# Designing an antibody Fv against a Myxococcota carrier domain-containing protein

The binder covers a mostly helical surface of this carrier domain-containing protein, where leucine, isoleucine and methionine side chains lie among acidic residues.

Target sequence: MDMARSRSELLATFRRTATEVAEKDFNNVAETMSISELGIDSLGMLEIIGSLERELKIQIPDESLAGIQTVKDLLNAVESRQGA

Starting design: VH: QVQLVQSGAEVKKPGASVKVSCKGSGYTLTRDIFHWVRQAPGQRLEWIGEIDILFGMKKYNQKFKGRVTLTVDISASTAYMELSSLRSEDTAVYYCARVPLGDYRRRTMDIWGQGTLVTVSS VL: DVVMTQSPLSLPVTPGEPASISCRSSQSLRSSRGYNYLNWYLQKPGQSPQLLIYGVSDRASGVPDRFSGSGSGTDFTLKISRVEAEDVGVYYCMQYNRESTTFGQGTKVEIK

The predicted pose of the binder on its target:
């Protein structure tokens, strides 16, 4: 298992991955932003999650993803799996 | 085998609403994205919208925004499309289709429901 | 919105002969990573649509190798090397971008 990444590293990873998947500039996305307001569709979000899982070598249970509203919520779910 | 089974045909009057169901069988709906597509008699396929199970994120063809509501019931493995303020022009076969977990960039609607005929007549 | 235009709209074919269907988009379907968001569907008479080709050129499971797709950007082609009776139906190209999904008008292939 790779060493756990810091919160700032996780945010940077999200920004890069989201930018690649959505082909839009998300390099300044804040944790407080709503996922729906990012303009990323359902397939894009699933691609971003899959890319995060592969890059971070984690597996996020579907129940941990349910109800996610903000970038912060998503990073919380990712962070909780790095300790698992 | 994985299937999408839709509710039966409906006959409605103008101004009514219709709710079409699309139930997955042969697997548990988890990260699939459901699309709704309709086809009026003799016409092309027309995309209505999409919804994902995990986030409940929805996207609608602007033509239908305000009249269509997409929902999911995870415990029943069922997606729903409700179309309100029906007009005769809404007479069509309504299909659900899924885009599976795996290679989201392909955006393949690989499994389609059998279609639900909705007839709107006075 | 992306407009998808198919040509021809009607394609009568003699069995055993080739068929070719053109699909053009009003804007490029190519991603920054080179992937083209273009799929082909076949709707046989009285049936639901079925996935035929995805990612421009990849055949879906069970699709015979007489079907091939090509193209990039805004111009795409579906070819049937030798049309068989079971190939009759309406062929649709489909684009999917982040904002919408749209189908071409359809090309009706029938035996003449």
């Amino acid at each position: 298992m790779d060493m756990a990444r810091s919160r700032s590293e996780l945010l940077a990873t999200f920004r890069r991955t989201a930018t690649e998947v959505a082909e839009k500039d998300f390099n300044n996305v804040a944790e407080t932003m709503s996922i729906s307001e990012l303009g990323i569709d359902s397939l894009g979000m699933l691609e971003i999650i899959g890319s995060l899982e592969r890059e971070l070598k984690i597996q996020i249970p579907d129940e941990s993803l349910a109800g996610i509203q903000t970038v912060k919520d998503l990073l919380n779910a990712v962070e909780s799996r790095q300790g698992a | 085998q994985v299937q999408l089974v839709q509710s039966g045909a409906e006959v409605k009057k103008p101004g009514a609403s219709v709710k079409v169901s699309c139930k997955g069988s042969g697997y548990t709906l988890t990260r699939d994205i459901f699309h709704w597509v309709r086809q009026a008699p003799g016409q092309r396929l027309e995309w209505i919208g999409e919804i994902d199970i995990l986030f409940g994120m929805k996207k609608y063809n602007q033509k239908f925004k305000g009249r269509v509501t997409l929902t999911v019931d995870i415990s029943a493995s069922t997606a729903y499309m409700e179309l309100s303020s029906l007009r005769s022009e809404d007479t069509a076969v309504y299909y659900c289709a899924r885009v599976p977990l795996g290679d989201y960039r392909r955006r393949t609607m690989d499994i389609w429901g059998q279609g639900t005929l909705v007839t709107v007549s006075s | 919105d992306v407009v998808m235009t198919q040509s021809p709209l009607s394609l009568p074919v003699t069995p055993g002969e080739p068929a070719s269907i053109s699909c053009r988009s009003s804007q490029s379907l190519r991603s920054s990573r080179g992937y083209n968001y273009l799929n082909w569907y076949l709707q046989k008479p009285g049936q639901s649509p079925q996935l035929l080709i995805y990612g421009v050129s990849d055949r879906a499971s069970g699709v015979p190798d007489r079907f091939s797709g090509s193209g990039s950007g805004t111009d795409f082609t579906l070819k049937i090397s030798r049309v068989e009776a079971e190939d009759v139906g309406v062929y649709y190209c489909m684009q999917y971008n982040r904002e919408s999904t749209t189908f071409g008008q359809g090309t009706k292939v029938e035996i003449k």

All structures and binding outcomes here are computed, with no affinity measurements behind them. Numbering is sequential along each chain. Binder residues are marked VH or VL, and the baseline is the best design so far.

## VH R to T at position 31, I to H at position 33

How do these CDR-H1 mutations fare?

Prediction: They are computed to be unfavorable. In the baseline, VH R31 forms salt bridges with target E53 and D62, while VH I33 rests against target S42, L43 and L46. The variant cannot be placed reliably, and either mutation could be responsible.

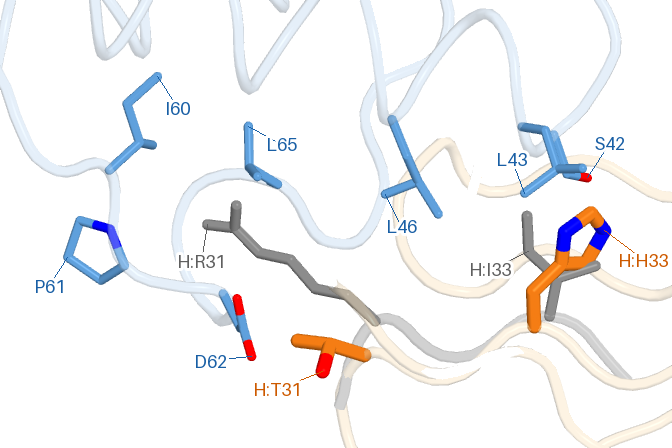
VH R to T at position 31 and I to H at position 33 are overlaid on the baseline pose, with old side chains gray, new ones orange and target residues, including L46 and D62, blue. Dashes in these pictures mark polar contacts in a single prediction; the text goes by what most predictions agree on, which may be fewer bonds.

## VH F to Q at position 55; VL R to G at position 98

What follows from replacing a ring and a charge?

Prediction: The pair is predicted to impair binding. VH F55 normally meets target I49 and I68, and VL R98 pairs with target D41 and E47. Losing either nonpolar packing or charge pairing could matter, but the new pose is uncertain.

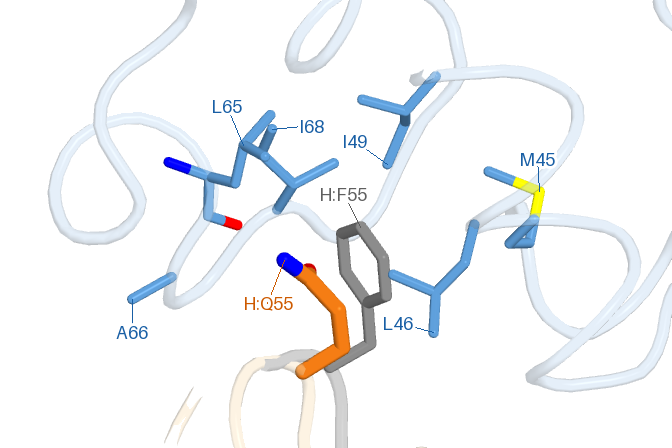
VH F to Q at position 55 is overlaid on the baseline pose near target I49 and I68.

## VH D to G at position 52, F to L at position 55; VL Y to E at position 37, R to H at position 98

How does this combination compare?

Prediction: It is computed to be unfavorable. Besides changing VH F55 and VL R98, it removes VH D52, which touches target S42. VL Y37 has no consistent baseline contact. No dependable pose emerges to separate the effects.

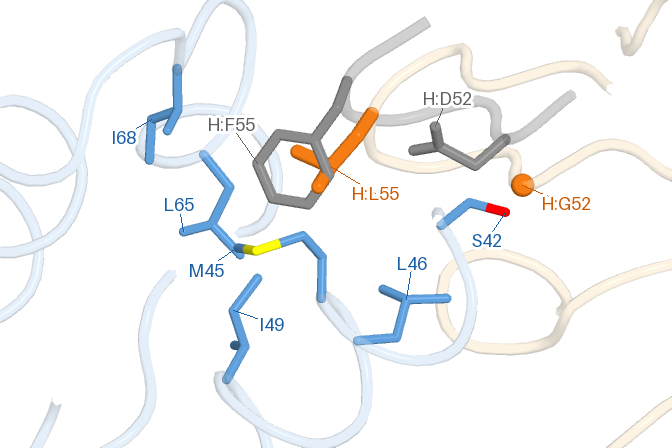
VH D to G at position 52 and F to L at position 55 appear with target S42, I49 and I68.

## VH R to L at position 105

What does leucine do in CDR-H3?

Prediction: It is predicted to impair binding. VH R105 holds target E47 through a salt bridge and a backbone hydrogen bond. The variant's placement is unresolved, but this acidic neighborhood probably prefers a positive charge.

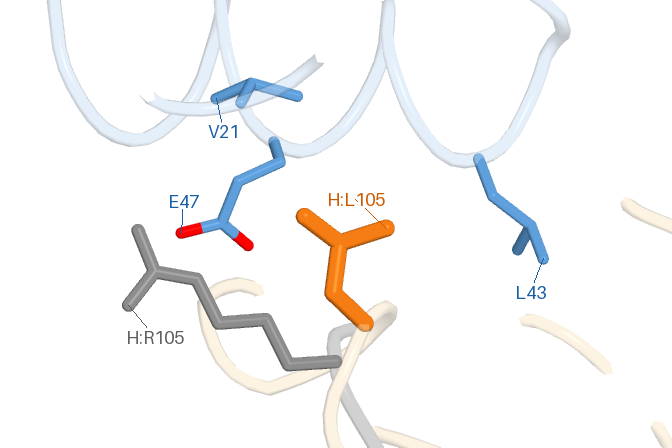
VH R to L at position 105 appears with target V21, L43 and E47.

## VH F to M at position 55; VL S to G at position 32

How do more flexible residues fare?

Prediction: Together they are computed to be unfavorable. They replace the ring beside target I49 and I68 and a serine that hydrogen-bonds to target E23. Either loss may contribute, though the new contacts are unknown.

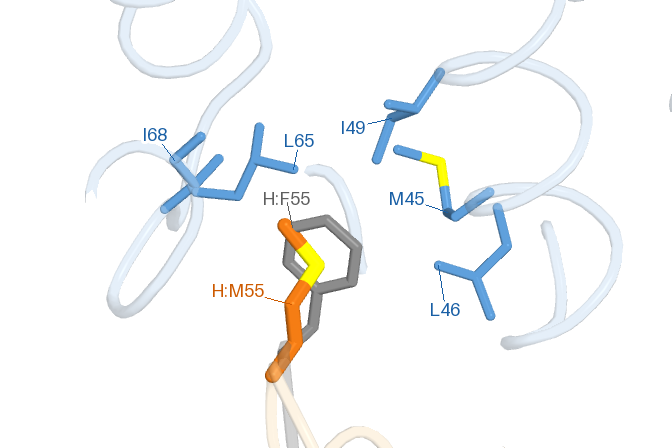
VH F to M at position 55 is overlaid on the baseline pose near target I49 and I68.

## VH K to G at position 59; VL S to L at position 31, S to G at position 32, R to W at position 33

What happens when CDR-H2 and CDR-L1 change this way?

Prediction: The set is predicted to impair binding. It removes the VH K59 salt bridge to target D41 and the VL S32 hydroxyl beside target E23. VL S31 and R33 only graze the target beforehand. Without a trustworthy pose, the cause stays open.

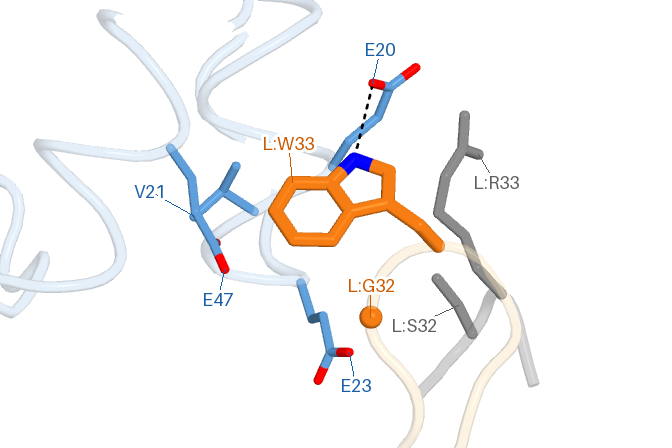
VL S to G at position 32 and R to W at position 33 appear with target E20 and E23.

## VH L to G at position 29

What does removing this CDR-H1 side chain do?

Prediction: It is predicted to improve binding, and the variant becomes the baseline. Neither residue consistently touches the target, so contacts do not explain the gain. Glycine may let the loop settle differently.

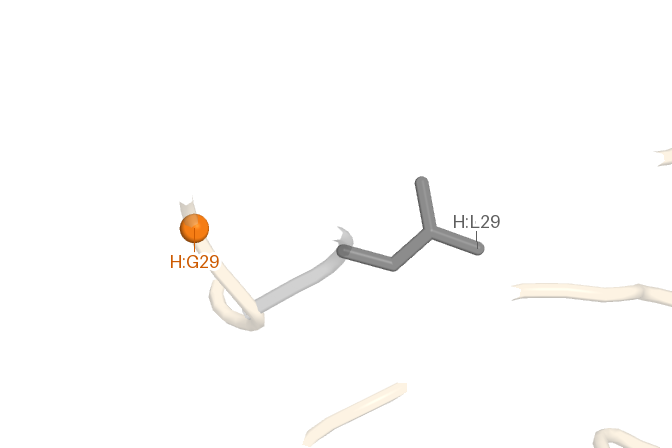
VH L to G at position 29 is shown with the old binder overlaid on the new pose.

## VH R to L at position 31, Y to F at position 104

How do less polar side chains compare?

Prediction: They are computed to be strongly unfavorable. Leucine cannot reproduce the salt bridges to target E53 and D62. Phenylalanine drops the hydroxyl from a ring lying against target L46, E47 and G50. Lost charge pairing is a plausible cause, but the mutations come together and the pose is uncertain.

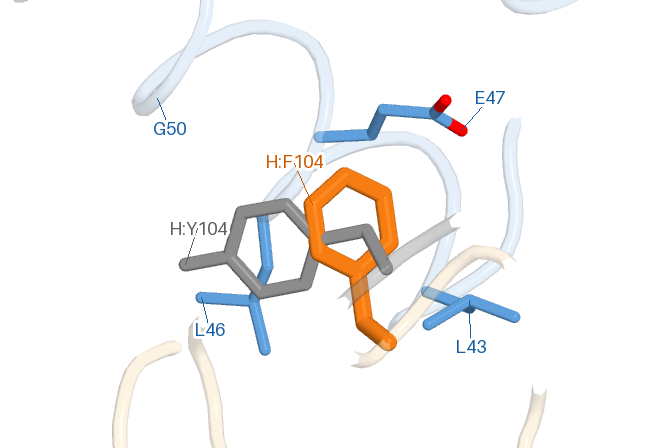
VH Y to F at position 104 is overlaid on the baseline pose near target L46, E47 and G50.

## VH I to P at position 33; VL R to L at position 33

What do proline and leucine do here?

Prediction: This pair is predicted to impair binding. In this baseline, VL R33 forms a salt bridge with target E47, and VH I33 still meets target S42, L43 and L46. Leucine removes the charge and proline may distort the backbone, though no reliable pose shows the consequences.

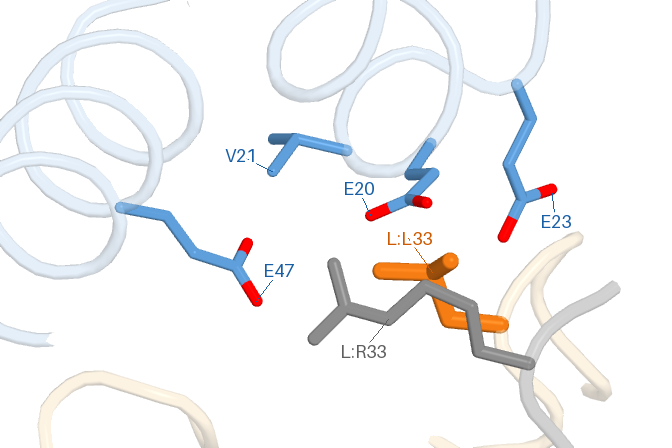
VL R to L at position 33 is overlaid on the baseline pose near target E23 and E47.

## VH I to T at position 33

How does threonine compare with isoleucine?

Prediction: The mutation is computed to be unfavorable. Threonine is also branched, but smaller and polar. Its contacts are unresolved, yet this lone change suggests that target L43 and L46 prefer a nonpolar partner.

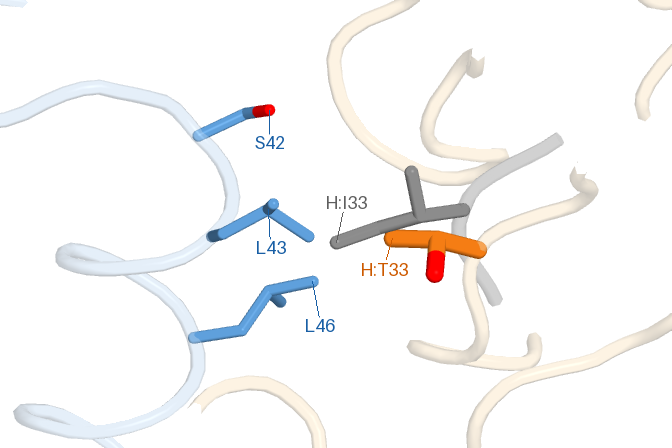
VH I to T at position 33 appears with target S42, L43 and L46.

## VH T to M at position 30, D to P at position 103, Y to D at position 104; VL S to R at position 31

What comes of changing three loops together?

Prediction: The combination is predicted to improve binding and is carried forward. VH M30 keeps threonine's contact with target D62, now hydrogen-bonding through its backbone. VL R31 turns a glancing contact with target E23 into a salt bridge.

VH position 103 has no stable contact before or after, VH D104 gives up tyrosine's packing, and VH M57 loses a backbone hydrogen bond to target S42. No single mutation can be credited with the net gain.

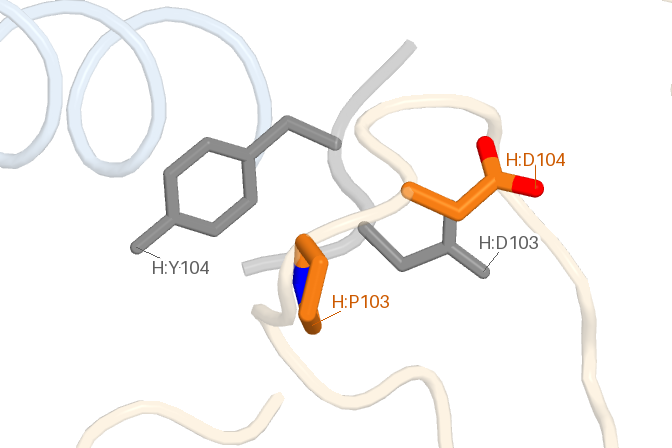
VH D to P at position 103 and Y to D at position 104 are shown with the old binder overlaid on the new pose.

## VH P to Q at position 100, R to A at position 107

How does this CDR-H3 pair fare?

Prediction: It is computed to be favorable and joins the baseline. VH A107 touches target L43 as arginine does, while neither residue at VH position 100 makes a lasting contact.

Elsewhere, VH Y27 gains a hydrogen bond to target D62, VH M30 reaches target A66, and VH M57 meets target S36. VL R31 loses its hold on target E23, and VH R105 its packing against target E47. These scattered changes suggest that the interface shifts.

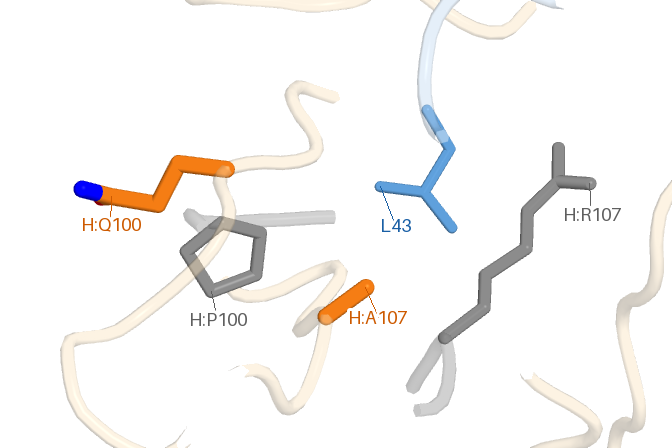
VH P to Q at position 100 and R to A at position 107 appear with target L43.

## VH G to V at position 102; VL R to S at position 31

What follows from adding valine and restoring serine?

Prediction: The mutations are predicted to improve binding, and both are kept. Where neither predecessor has a stable contact, VH V102 brushes target E47 and VL S31 brushes target E23.

VH F55 gains packing against target I68, and VH D104 gains a backbone hydrogen bond to target E47, despite their like charges. VH R105 no longer sits near the positive target R54. These changes may outweigh the hydrogen bonds lost from VH Y27 to target D62 and from VL Y37 to target E47.

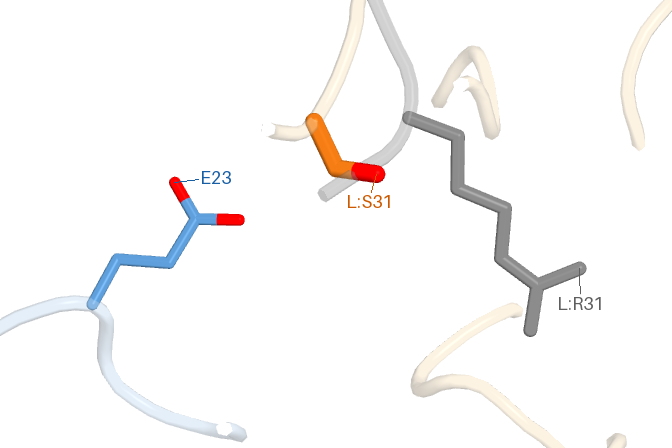
VL R to S at position 31 appears near target E23, with the old binder overlaid on the new pose.

## VL S to H at position 32, R to G at position 33

What do these CDR-L1 mutations do?

Prediction: They are computed to be roughly neutral, so the baseline stays. VL H32 keeps the backbone hydrogen bond to target E23 and trades serine's side-chain bond for packing. VL G33 loses only faint contacts with target E20 and E23, which probably cost little.

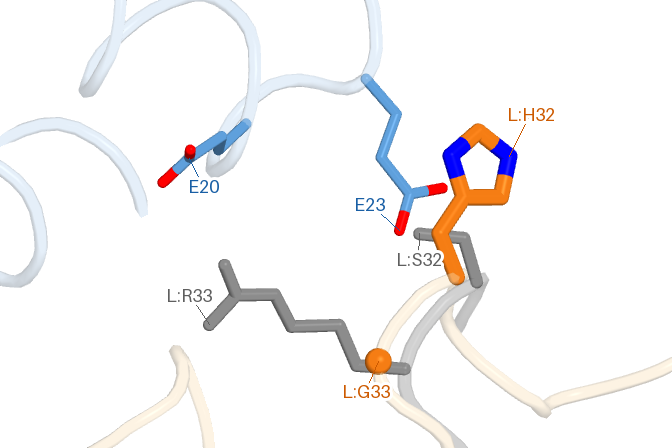
VL S to H at position 32 and R to G at position 33 appear with target E20 and E23.

## VH R to K at position 31, A to Y at position 107

How do lysine and tyrosine compare with the baseline residues?

Prediction: They are predicted to impair binding. VH K31 retains contact with target L46 and E53 but loses the salt bridge to target D62 and the hydrogen bond to the target I60 backbone. Arginine's broader charged group probably reaches more partners. However, tyrosine may also contribute: VH Y107 still touches target L43, but VH L101 loses its packing against target E47.

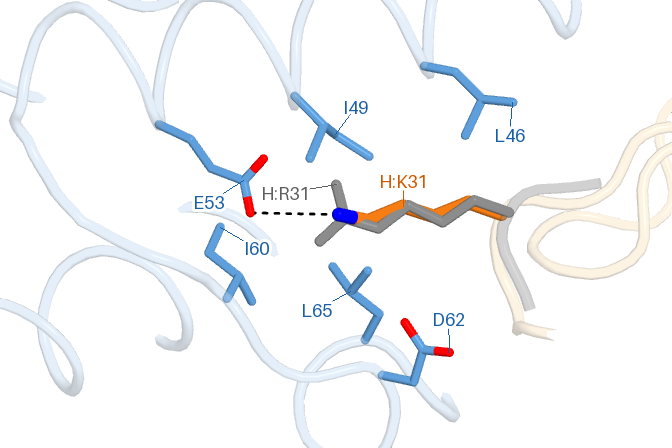
VH R to K at position 31 appears with target E53, I60 and D62.

## What this target wants from a binder

The best design is the baseline reached with VH G to V at position 102 and VL R to S at position 31. It is predicted to bind far better than the start. It carries VH G29, M30, Q100, V102, P103, D104 and A107, with the starting VL.

Final design: VH: QVQLVQSGAEVKKPGASVKVSCKGSGYTGMRDIFHWVRQAPGQRLEWIGEIDILFGMKKYNQKFKGRVTLTVDISASTAYMELSSLRSEDTAVYYCARVQLVPDRRATMDIWGQGTLVTVSS VL: DVVMTQSPLSLPVTPGEPASISCRSSQSLRSSRGYNYLNWYLQKPGQSPQLLIYGVSDRASGVPDRFSGSGSGTDFTLKISRVEAEDVGVYYCMQYNRESTTFGQGTKVEIK

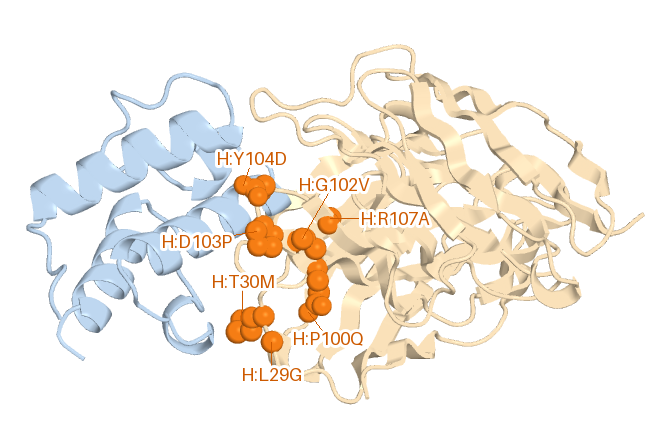
The final complex shows the target in pale blue and the binder in pale orange, with side chains that differ from the start as orange spheres.

The predictions favor nonpolar side chains over the target's helices. VH I33 and L101 cover target L43 and L46, while aromatic VH F55 lies against target I35, M45, I49 and I68.

They also favor positive partners for the target's acidic residues. In the final model, VH R31 spans target E53 and D62, VH K59 and R105 pair with target D41, and VL R98 pairs with target E23.

Away from direct contact, glycine is favored over leucine at VH position 29. The clearest choices to avoid are threonine at VH position 33 and leucine at VH position 105. Every variant replacing VH R31, F55 or K59, or VL R98, is also computed to be unfavorable, although that evidence comes only from combined mutations.